# Nanobody mutations against an Anaerotignum integrase

The starting design is a 118-residue nanobody (VHH) that sits across a helix-and-loop surface of a site-specific integrase from Anaerotignum sp., possibly a single domain of that protein.

Target: MKEIRLTAESINTFLQKKTEDGNKPETITEYRRILLALRKWMLPDTALQKETLQQWKIYMQSEGILAVRTINRRLTAVNQFLDFAGERNWQVSCIRLEEKQF

Starting nanobody: QVQLQESGGGLVQAGGSLRLSCAASGYLSDLAMVGWYRQAPGKEREFVAAILSGGSTFYADSVKGRFTISRDNAKNTVYLQMNSLKPEDTAVYYCAAKPLRGGGSTYWGQGTQVTVSS

In silico complex, binder last:
């Protein structure tokens, strides 16, 4: 079974690919910050699981600090990493922007 | 704040078994992840096993097939069943948890000693 970890190496390899694809430096910086934020939230030295991303989505919503657009930007970045890592089936849907807002 | 209390450590002969318990002060379903780590004298802390609130598990290569992590929501406890113990499993074992909500900090227990004699 393929194991997916957010290591310095895996993050840097993904970001190098995104650079080669023509993404701007500020976009690369944002991807790195997002992936590091997910890693910091996880227990140390653990691998990603499908459930991990669903839990992180719940966590970010429950904190009430980040705007929905920001949460969705973070989820989109992680979904791109998952696509790069070959696990599109683990991708997490974004929060629907048409939901009632208060 | 989540409080974690480990128990079940002790002295055991090689080849023997122990079950460690990690009792949480809150509901286990409010913890995104619960894991076990261990640290032998003079060594860095290392990952042993983790279980997510939905039941997904994963293990370090060194313990696969010998250790099993499980949870019991009724007892609000996570277990580490350790079989076929080896002297190199000797360490202080720590429970760690990551809540789904509130703060994002990792909470650690105080540790329980496991000693495997040859």
């Amino acid at each position: 079974m393929k194991e997916i970890r957010l290591t310095a190496e895996s993050i840097n390899t993904f970001l190098q690919k995104k650079t080669e694809d023509g993404n701007k430096p500020e976009t690369i910086t944002e991807y790195r910050r997002i992936l590091l934020a997910l890693r910091k939230w996880m227990l140390p030295d653990t691998a990603l699981q499908k459930e991990t991303l669903q839990q992180w989505k719940i966590y970010m919503q429950s904190e009430g600090i980040l705007a929905v657009r920001t949460i969705n930007r973070r989820l989109t970045a992680v979904n791109q990493f998952l696509d790069f890592a070959g696990e599109r089936n683990w991708q997490v849907s974004c929060i629907r922007l048409e939901e009632k807002q208060f | 704040q989540v409080q974690l209390q480990e128990s079940g450590g002790g002295l055991v002969q090689a080849g023997g078994s122990l079950r460690l318990s990690c009792a949480a002060s809150g509901y286990l379903s409010d913890l995104a992840m619960v894991g076990w780590y261990r640290q032998a004298p003079g060594k860095e802390r290392e990952f042993v096993a983790a279980i997510l609130s939905g039941g997904s598990t994963f293990y370090a290569d060194s313990v696969k097939g010998r250790f099993t992590i499980s949870r019991d929501n009724a007892k609000n406890t996570v277990y580490l069943q350790m079989n076929s113990l080896k002297p190199e499993d000797t360490a202080v074992y720590y429970c760690a948890a990551k809540p789904l909500r509130g703060g994002g900090s990792t909470y650690w227990g105080q540790g329980t000693q496991v000693t495997v004699s040859s």

Numbering is sequential along each chain, not by an antibody scheme. CDR1 lies against target W41–L43, T52 and Q55, CDR2 centers on target E51, and CDR3 reaches from target W41 to E63. Framework Y37 and F47 rest on the target's loop at P44 and T46.

All structures and binding effects here are model predictions, and experiments might disagree. Each trial mutates the template, meaning the best design so far.

## 1. G54→V

In CDR2, G54 hydrogen-bonds through its backbone to target E51. With valine here, predicted binding is weaker. V54 touches target Q55 but loses the bond, perhaps because a side chain branching so near the backbone strains the turn.

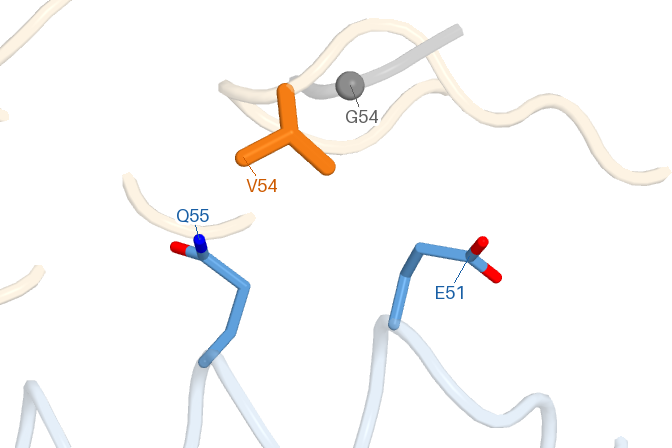
G54→V beside target E51 and Q55, with the old side chain gray, the new one orange and target residues blue. The close-ups each come from a single predicted structure, whose polar contacts are dashed; some don't hold up in repeat predictions, and the text doesn't count them.

## 2. S53→H

S53 of CDR2 hydrogen-bonds to target E51 and Q55. Histidine leaves predicted binding about the same. It bonds to E51 through its backbone and rests against Q55, which may make up for the serine's bonds.

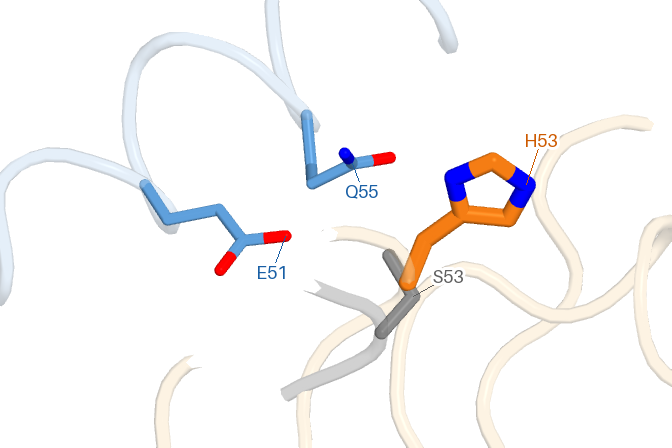
S53→H with target E51 and Q55.

## 3. M33→I

CDR1's M33 lies against target M42, L43 and T52. Isoleucine is expected to help, and this variant becomes the template. I33 keeps only the L43 contact, but CDR3 gains contacts with target L43, I58 and S62 while losing a bond to target K40. The shorter, stiffer side chain may let CDR3 settle better.

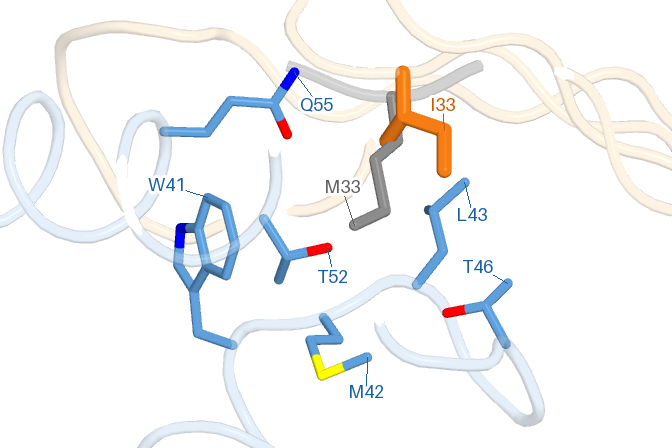
M33→I among target W41, M42, L43 and T52.

## 4. G104→S

G104 in CDR3 only grazes target Y59 and E63. The predicted effect of serine is neutral. It also just brushes Y59, so its hydroxyl apparently finds no useful partner.

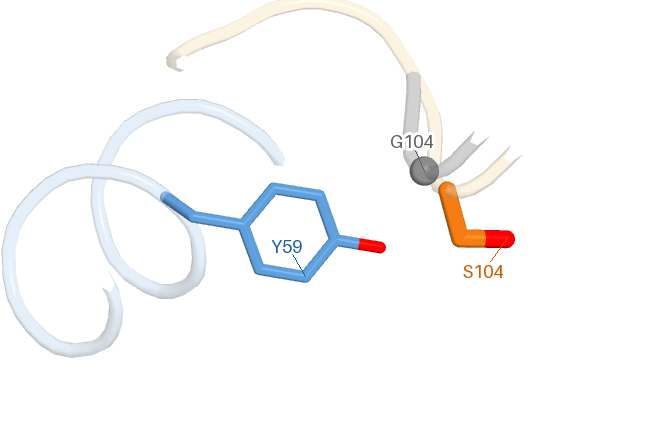
G104→S near target Y59.

## 5. A32→D

A32 in CDR1 sits against target Q55 and bonds to it through the backbone. Aspartate is expected to hurt badly, and the model cannot place the nanobody reliably. Burying a charge in a snug site near target W41 and the acidic E51 is a plausible cause.

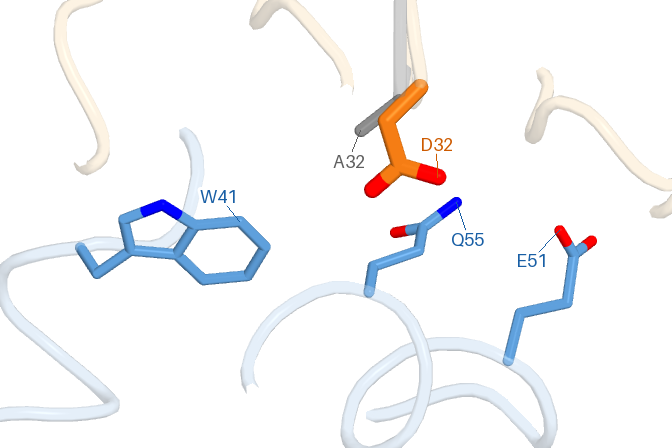
A32→D overlaid on the template's pose, near target W41, E51 and Q55.

## 6. F58→D

F58, at the end of CDR2, rests on target T46 and Q49. Predicted binding is stronger with aspartate, which is carried forward. D58 forms a salt bridge with target R5 and touches target A47, hydrogen-bonding to its backbone. Binder T57 also gains a backbone bond to Q49. These polar links seem to outweigh having binder D58 and D61 near the like-charged target E3.

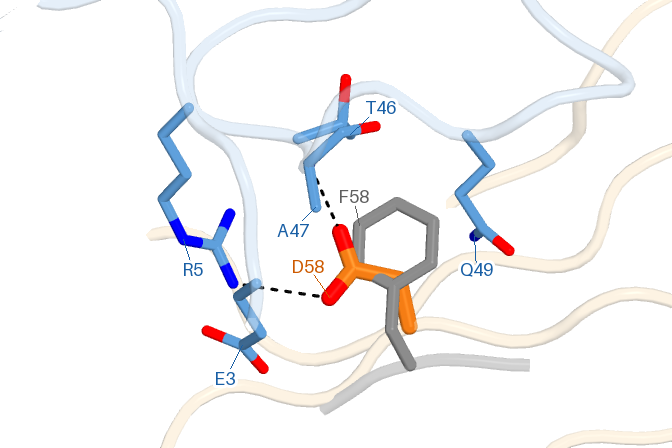
F58→D with target E3, R5, T46, A47 and Q49.

## 7. S53→L

Leucine replaces the CDR2 serine that bonds to target E51 and Q55. Predicted binding hardly moves. L53 has little contact with either residue, suggesting that the serine's hydrogen bonds add little net benefit.

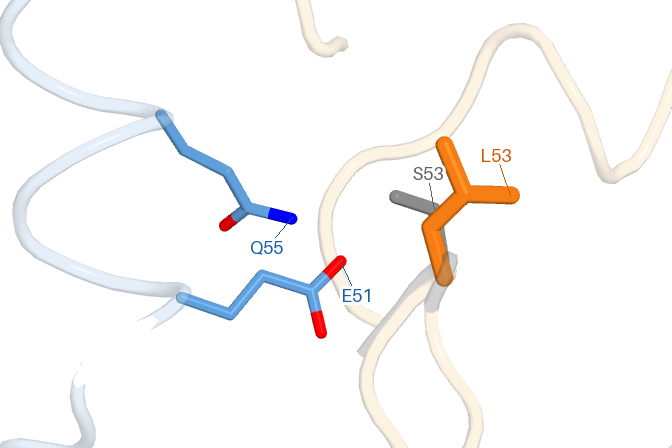
S53→L beside target E51 and Q55.

## 8. D58→G

Binder D58 pairs with target R5 and bonds to the backbone of target A47. The predicted effect of glycine is negative. Both links vanish, as do the bonds from binder S53 and G54 to target E51. This suggests that the aspartate itself contributed in trial 6, beyond removing the ring.

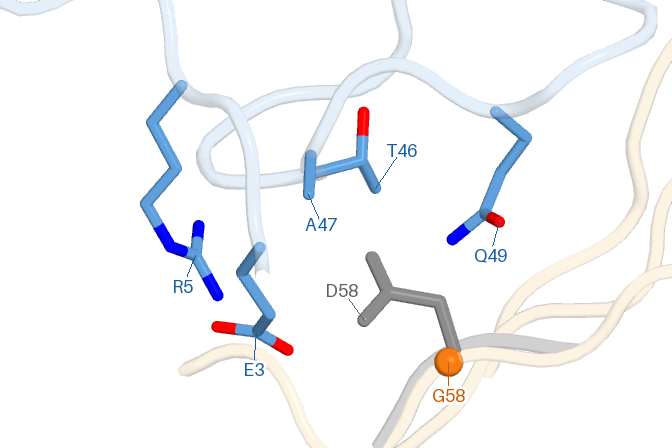
D58→G with target R5, A47 and Q49.

## 9. G54→A

Alanine adds a methyl group where binder G54 makes its backbone bond to target E51. No real change in binding is expected. The bond survives, so the turn appears to accept a small side chain.

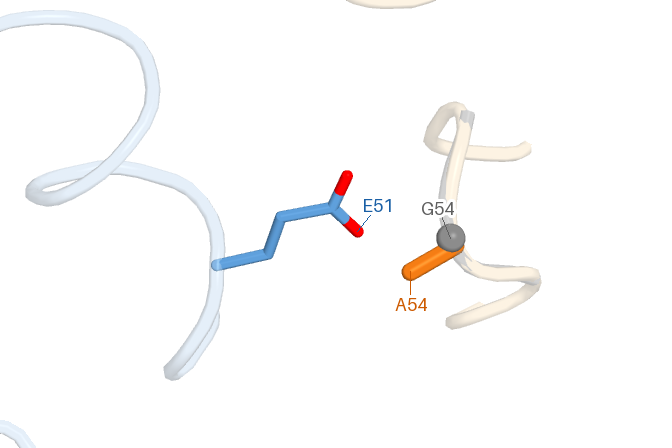
G54→A next to target E51.

## 10. L52→P

In the template, CDR2's L52 leans on target E51. Proline is expected to hurt. P52 touches target Q49 instead, while binder S53 and G54 lose bonds to E51 and binder T57 loses its bond to Q49. Proline's constrained backbone probably reshapes the loop.

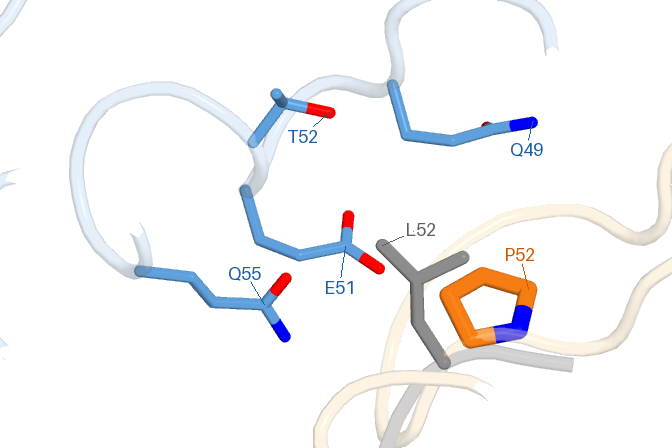
L52→P among target Q49, E51, T52 and Q55.

## 11. G35→P

G35, at the end of CDR1, makes only glancing contact with target L43. With proline, predicted binding is far weaker and no dependable pose emerges. Proline lacks a backbone NH and may disrupt the nanobody's own β-strand.

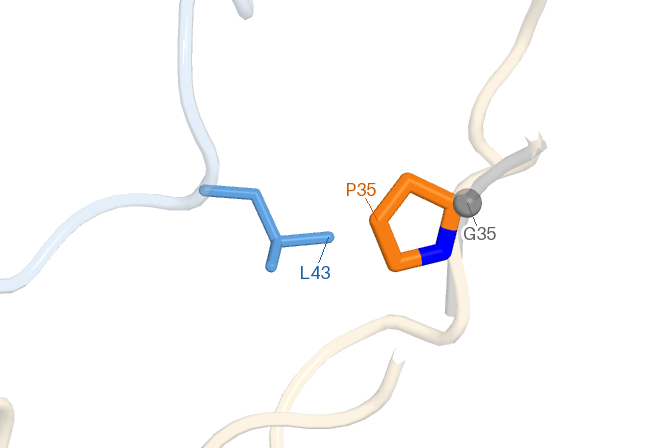
G35→P overlaid on the template's pose, near target L43.

## 12. A32→T

Threonine takes the place of the CDR1 alanine that touches and bonds to target Q55. The predicted effect is negative. T32 contacts target W41 and Q55 but loses the backbone bond, and CDR3 gives up contacts with target Q55 and I58. Even modest extra bulk seems to crowd this site.

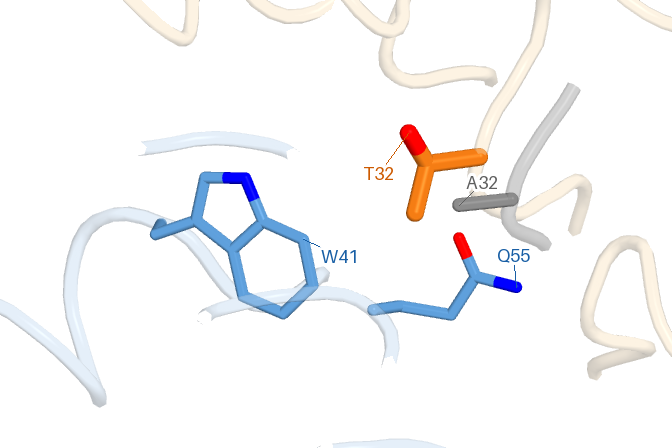
A32→T with target W41 and Q55.

## 13. K98→H

K98 in CDR3 lies along target W41 and L43 and bonds to the backbone of W41. Histidine is expected to make little difference. It keeps these contacts, adds a bond to W41 and reaches target Y59. Losses at binder A32 and S53 may cancel the gains.

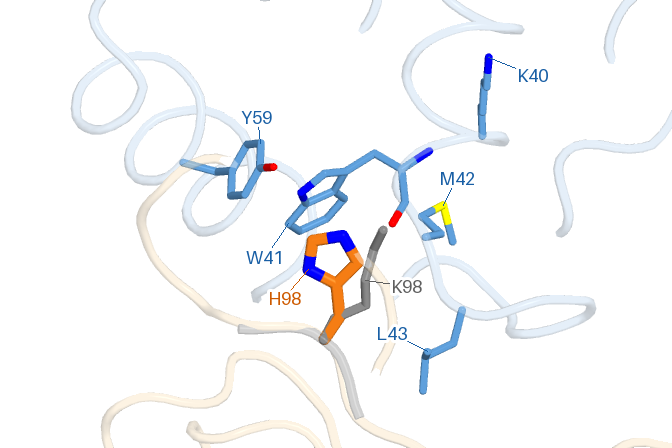
K98→H with target W41, L43 and Y59.

## 14. G54→R

Arginine goes in at binder G54, whose backbone bonds to target E51. Predicted binding is essentially unchanged. R54 keeps the bond and lies against E51 without forming a salt bridge. Since alanine and arginine both fit, valine's problem is probably its early branching rather than its size.

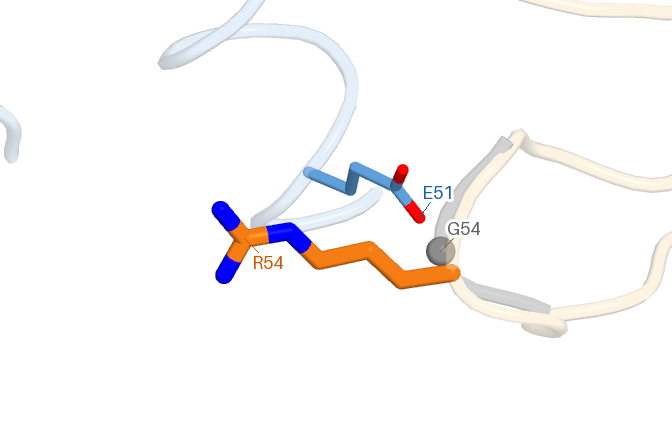
G54→R beside target E51.

## 15. A50→D

A50, at the start of CDR2, barely reaches target T46. The predicted effect of aspartate is strongly negative. D50 gains a hydrogen bond to target Q49, but binder A32 loses its hold on target Q55 and binder S53 its bond to target E51. The new bond probably cannot repay the cost of shielding a charge from water.

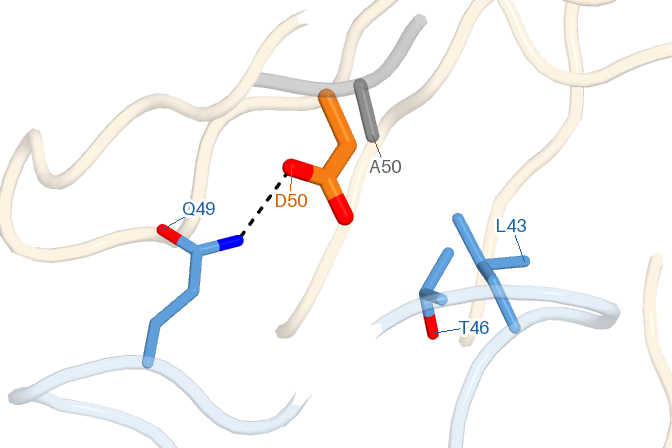
A50→D near target L43, T46 and Q49.

## 16. S56→E

In the template, CDR2's S56 only skims target Q49 and E51. Predicted binding is much weaker with glutamate, and the complex has no trustworthy pose. A longer, acidic side chain may crowd the site and repel E51.

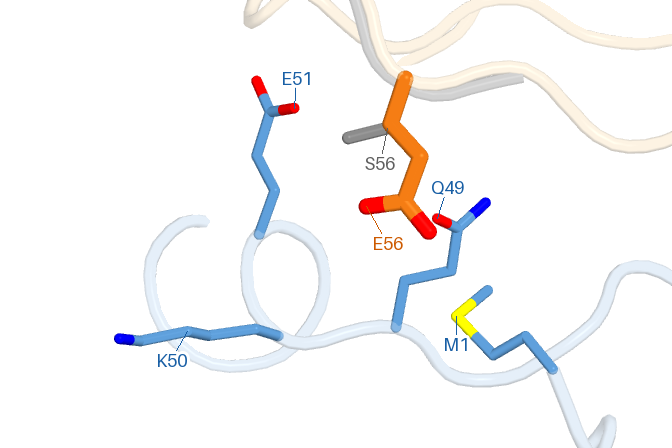
S56→E overlaid on the template's pose, near target Q49, K50 and E51.

## 17. T57→G

T57 of CDR2 bonds through its backbone to target Q49. Glycine is expected to hurt severely. G57 holds no lasting contact with the target, and binder S53 and G54 lose bonds to target E51. Threonine favors an extended backbone, so it likely keeps CDR2 in shape.

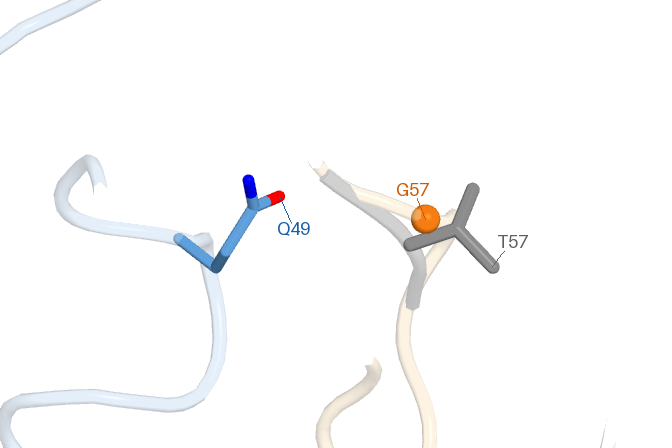
T57→G beside target Q49.

## 18. S56→G

Glycine replaces the CDR2 serine lying loosely by target Q49 and E51. The predicted effect is positive, making this the new template. G56 merely brushes Q49 and nothing is gained elsewhere, so contacts do not explain the result. Less bulk or a freer backbone may suit this turn.

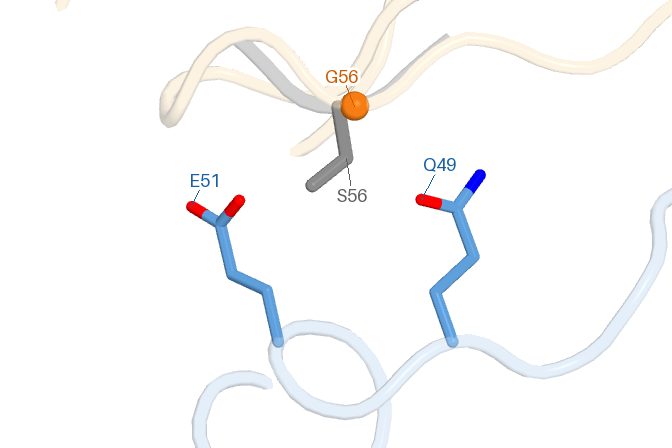
S56→G near target Q49 and E51.

## 19. A32→Y

Tyrosine puts a large ring where binder A32 meets target Q55 and bonds to it. Predicted binding is weaker. Y32 touches target W41 and Q55 but loses the backbone bond, while binder S53 loses its bond to Q55 and binder L100 leaves target Q55 and I58. As with threonine, added bulk appears to displace useful contacts.

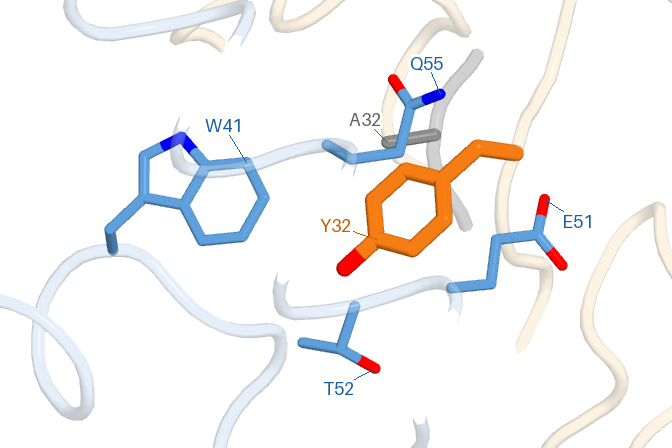
A32→Y among target W41, E51, T52 and Q55.

## The resulting design

The best design is that of trial 18, carrying M33→I/S56→G/F58→D. Its interface is modelled with confidence, and its predicted binding is far stronger than that of the starting nanobody.

Final nanobody: QVQLQESGGGLVQAGGSLRLSCAASGYLSDLAIVGWYRQAPGKEREFVAAILSGGGTDYADSVKGRFTISRDNAKNTVYLQMNSLKPEDTAVYYCAAKPLRGGGSTYWGQGTQVTVSS

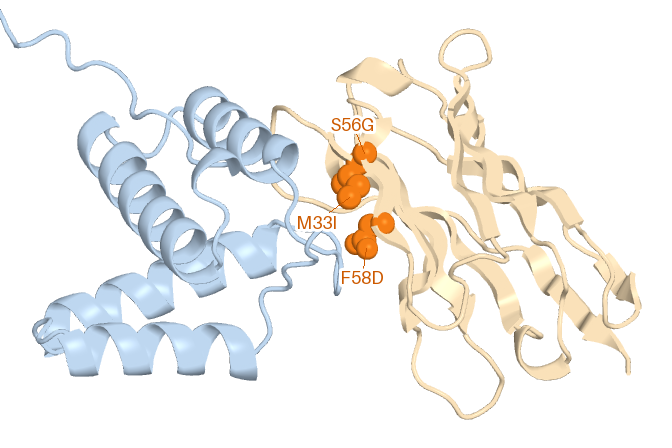
The final complex, with the target pale blue, the nanobody pale orange and the mutated side chains shown as orange spheres.

## What the predictions favor

Around target W41, L43 and Q55, the predictions favor compact, nonpolar CDR1 side chains: alanine at binder 32, preserving the backbone bond to Q55, and isoleucine at 33. CDR3 supports this patch, with K98 or histidine on target W41 and L100 and R101 along the helix bearing target I58. Framework Y37 and F47, never mutated here, cover target P44–T46.

On the polar side, the predictions favor aspartate at binder 58, facing target R5 and the A47 backbone. Binder K64 pairs with nearby target E3 in the final model. CDR2 needs a shape that presents its backbone to target Q49 and E51, and does best with L52, G56 and T57. Binder 53 and 104 tolerate the changes tried, and 54 accepts glycine, alanine or arginine.

The changes to avoid in the binder are acidic side chains at 32, 50 or 56, added bulk at 32, valine at 54, proline at 35 or 52, and glycine at 57 or 58. Acidity is expected to pay off where the target offers a basic partner, as R5 does, and extra contacts alone do not ensure stronger predicted binding.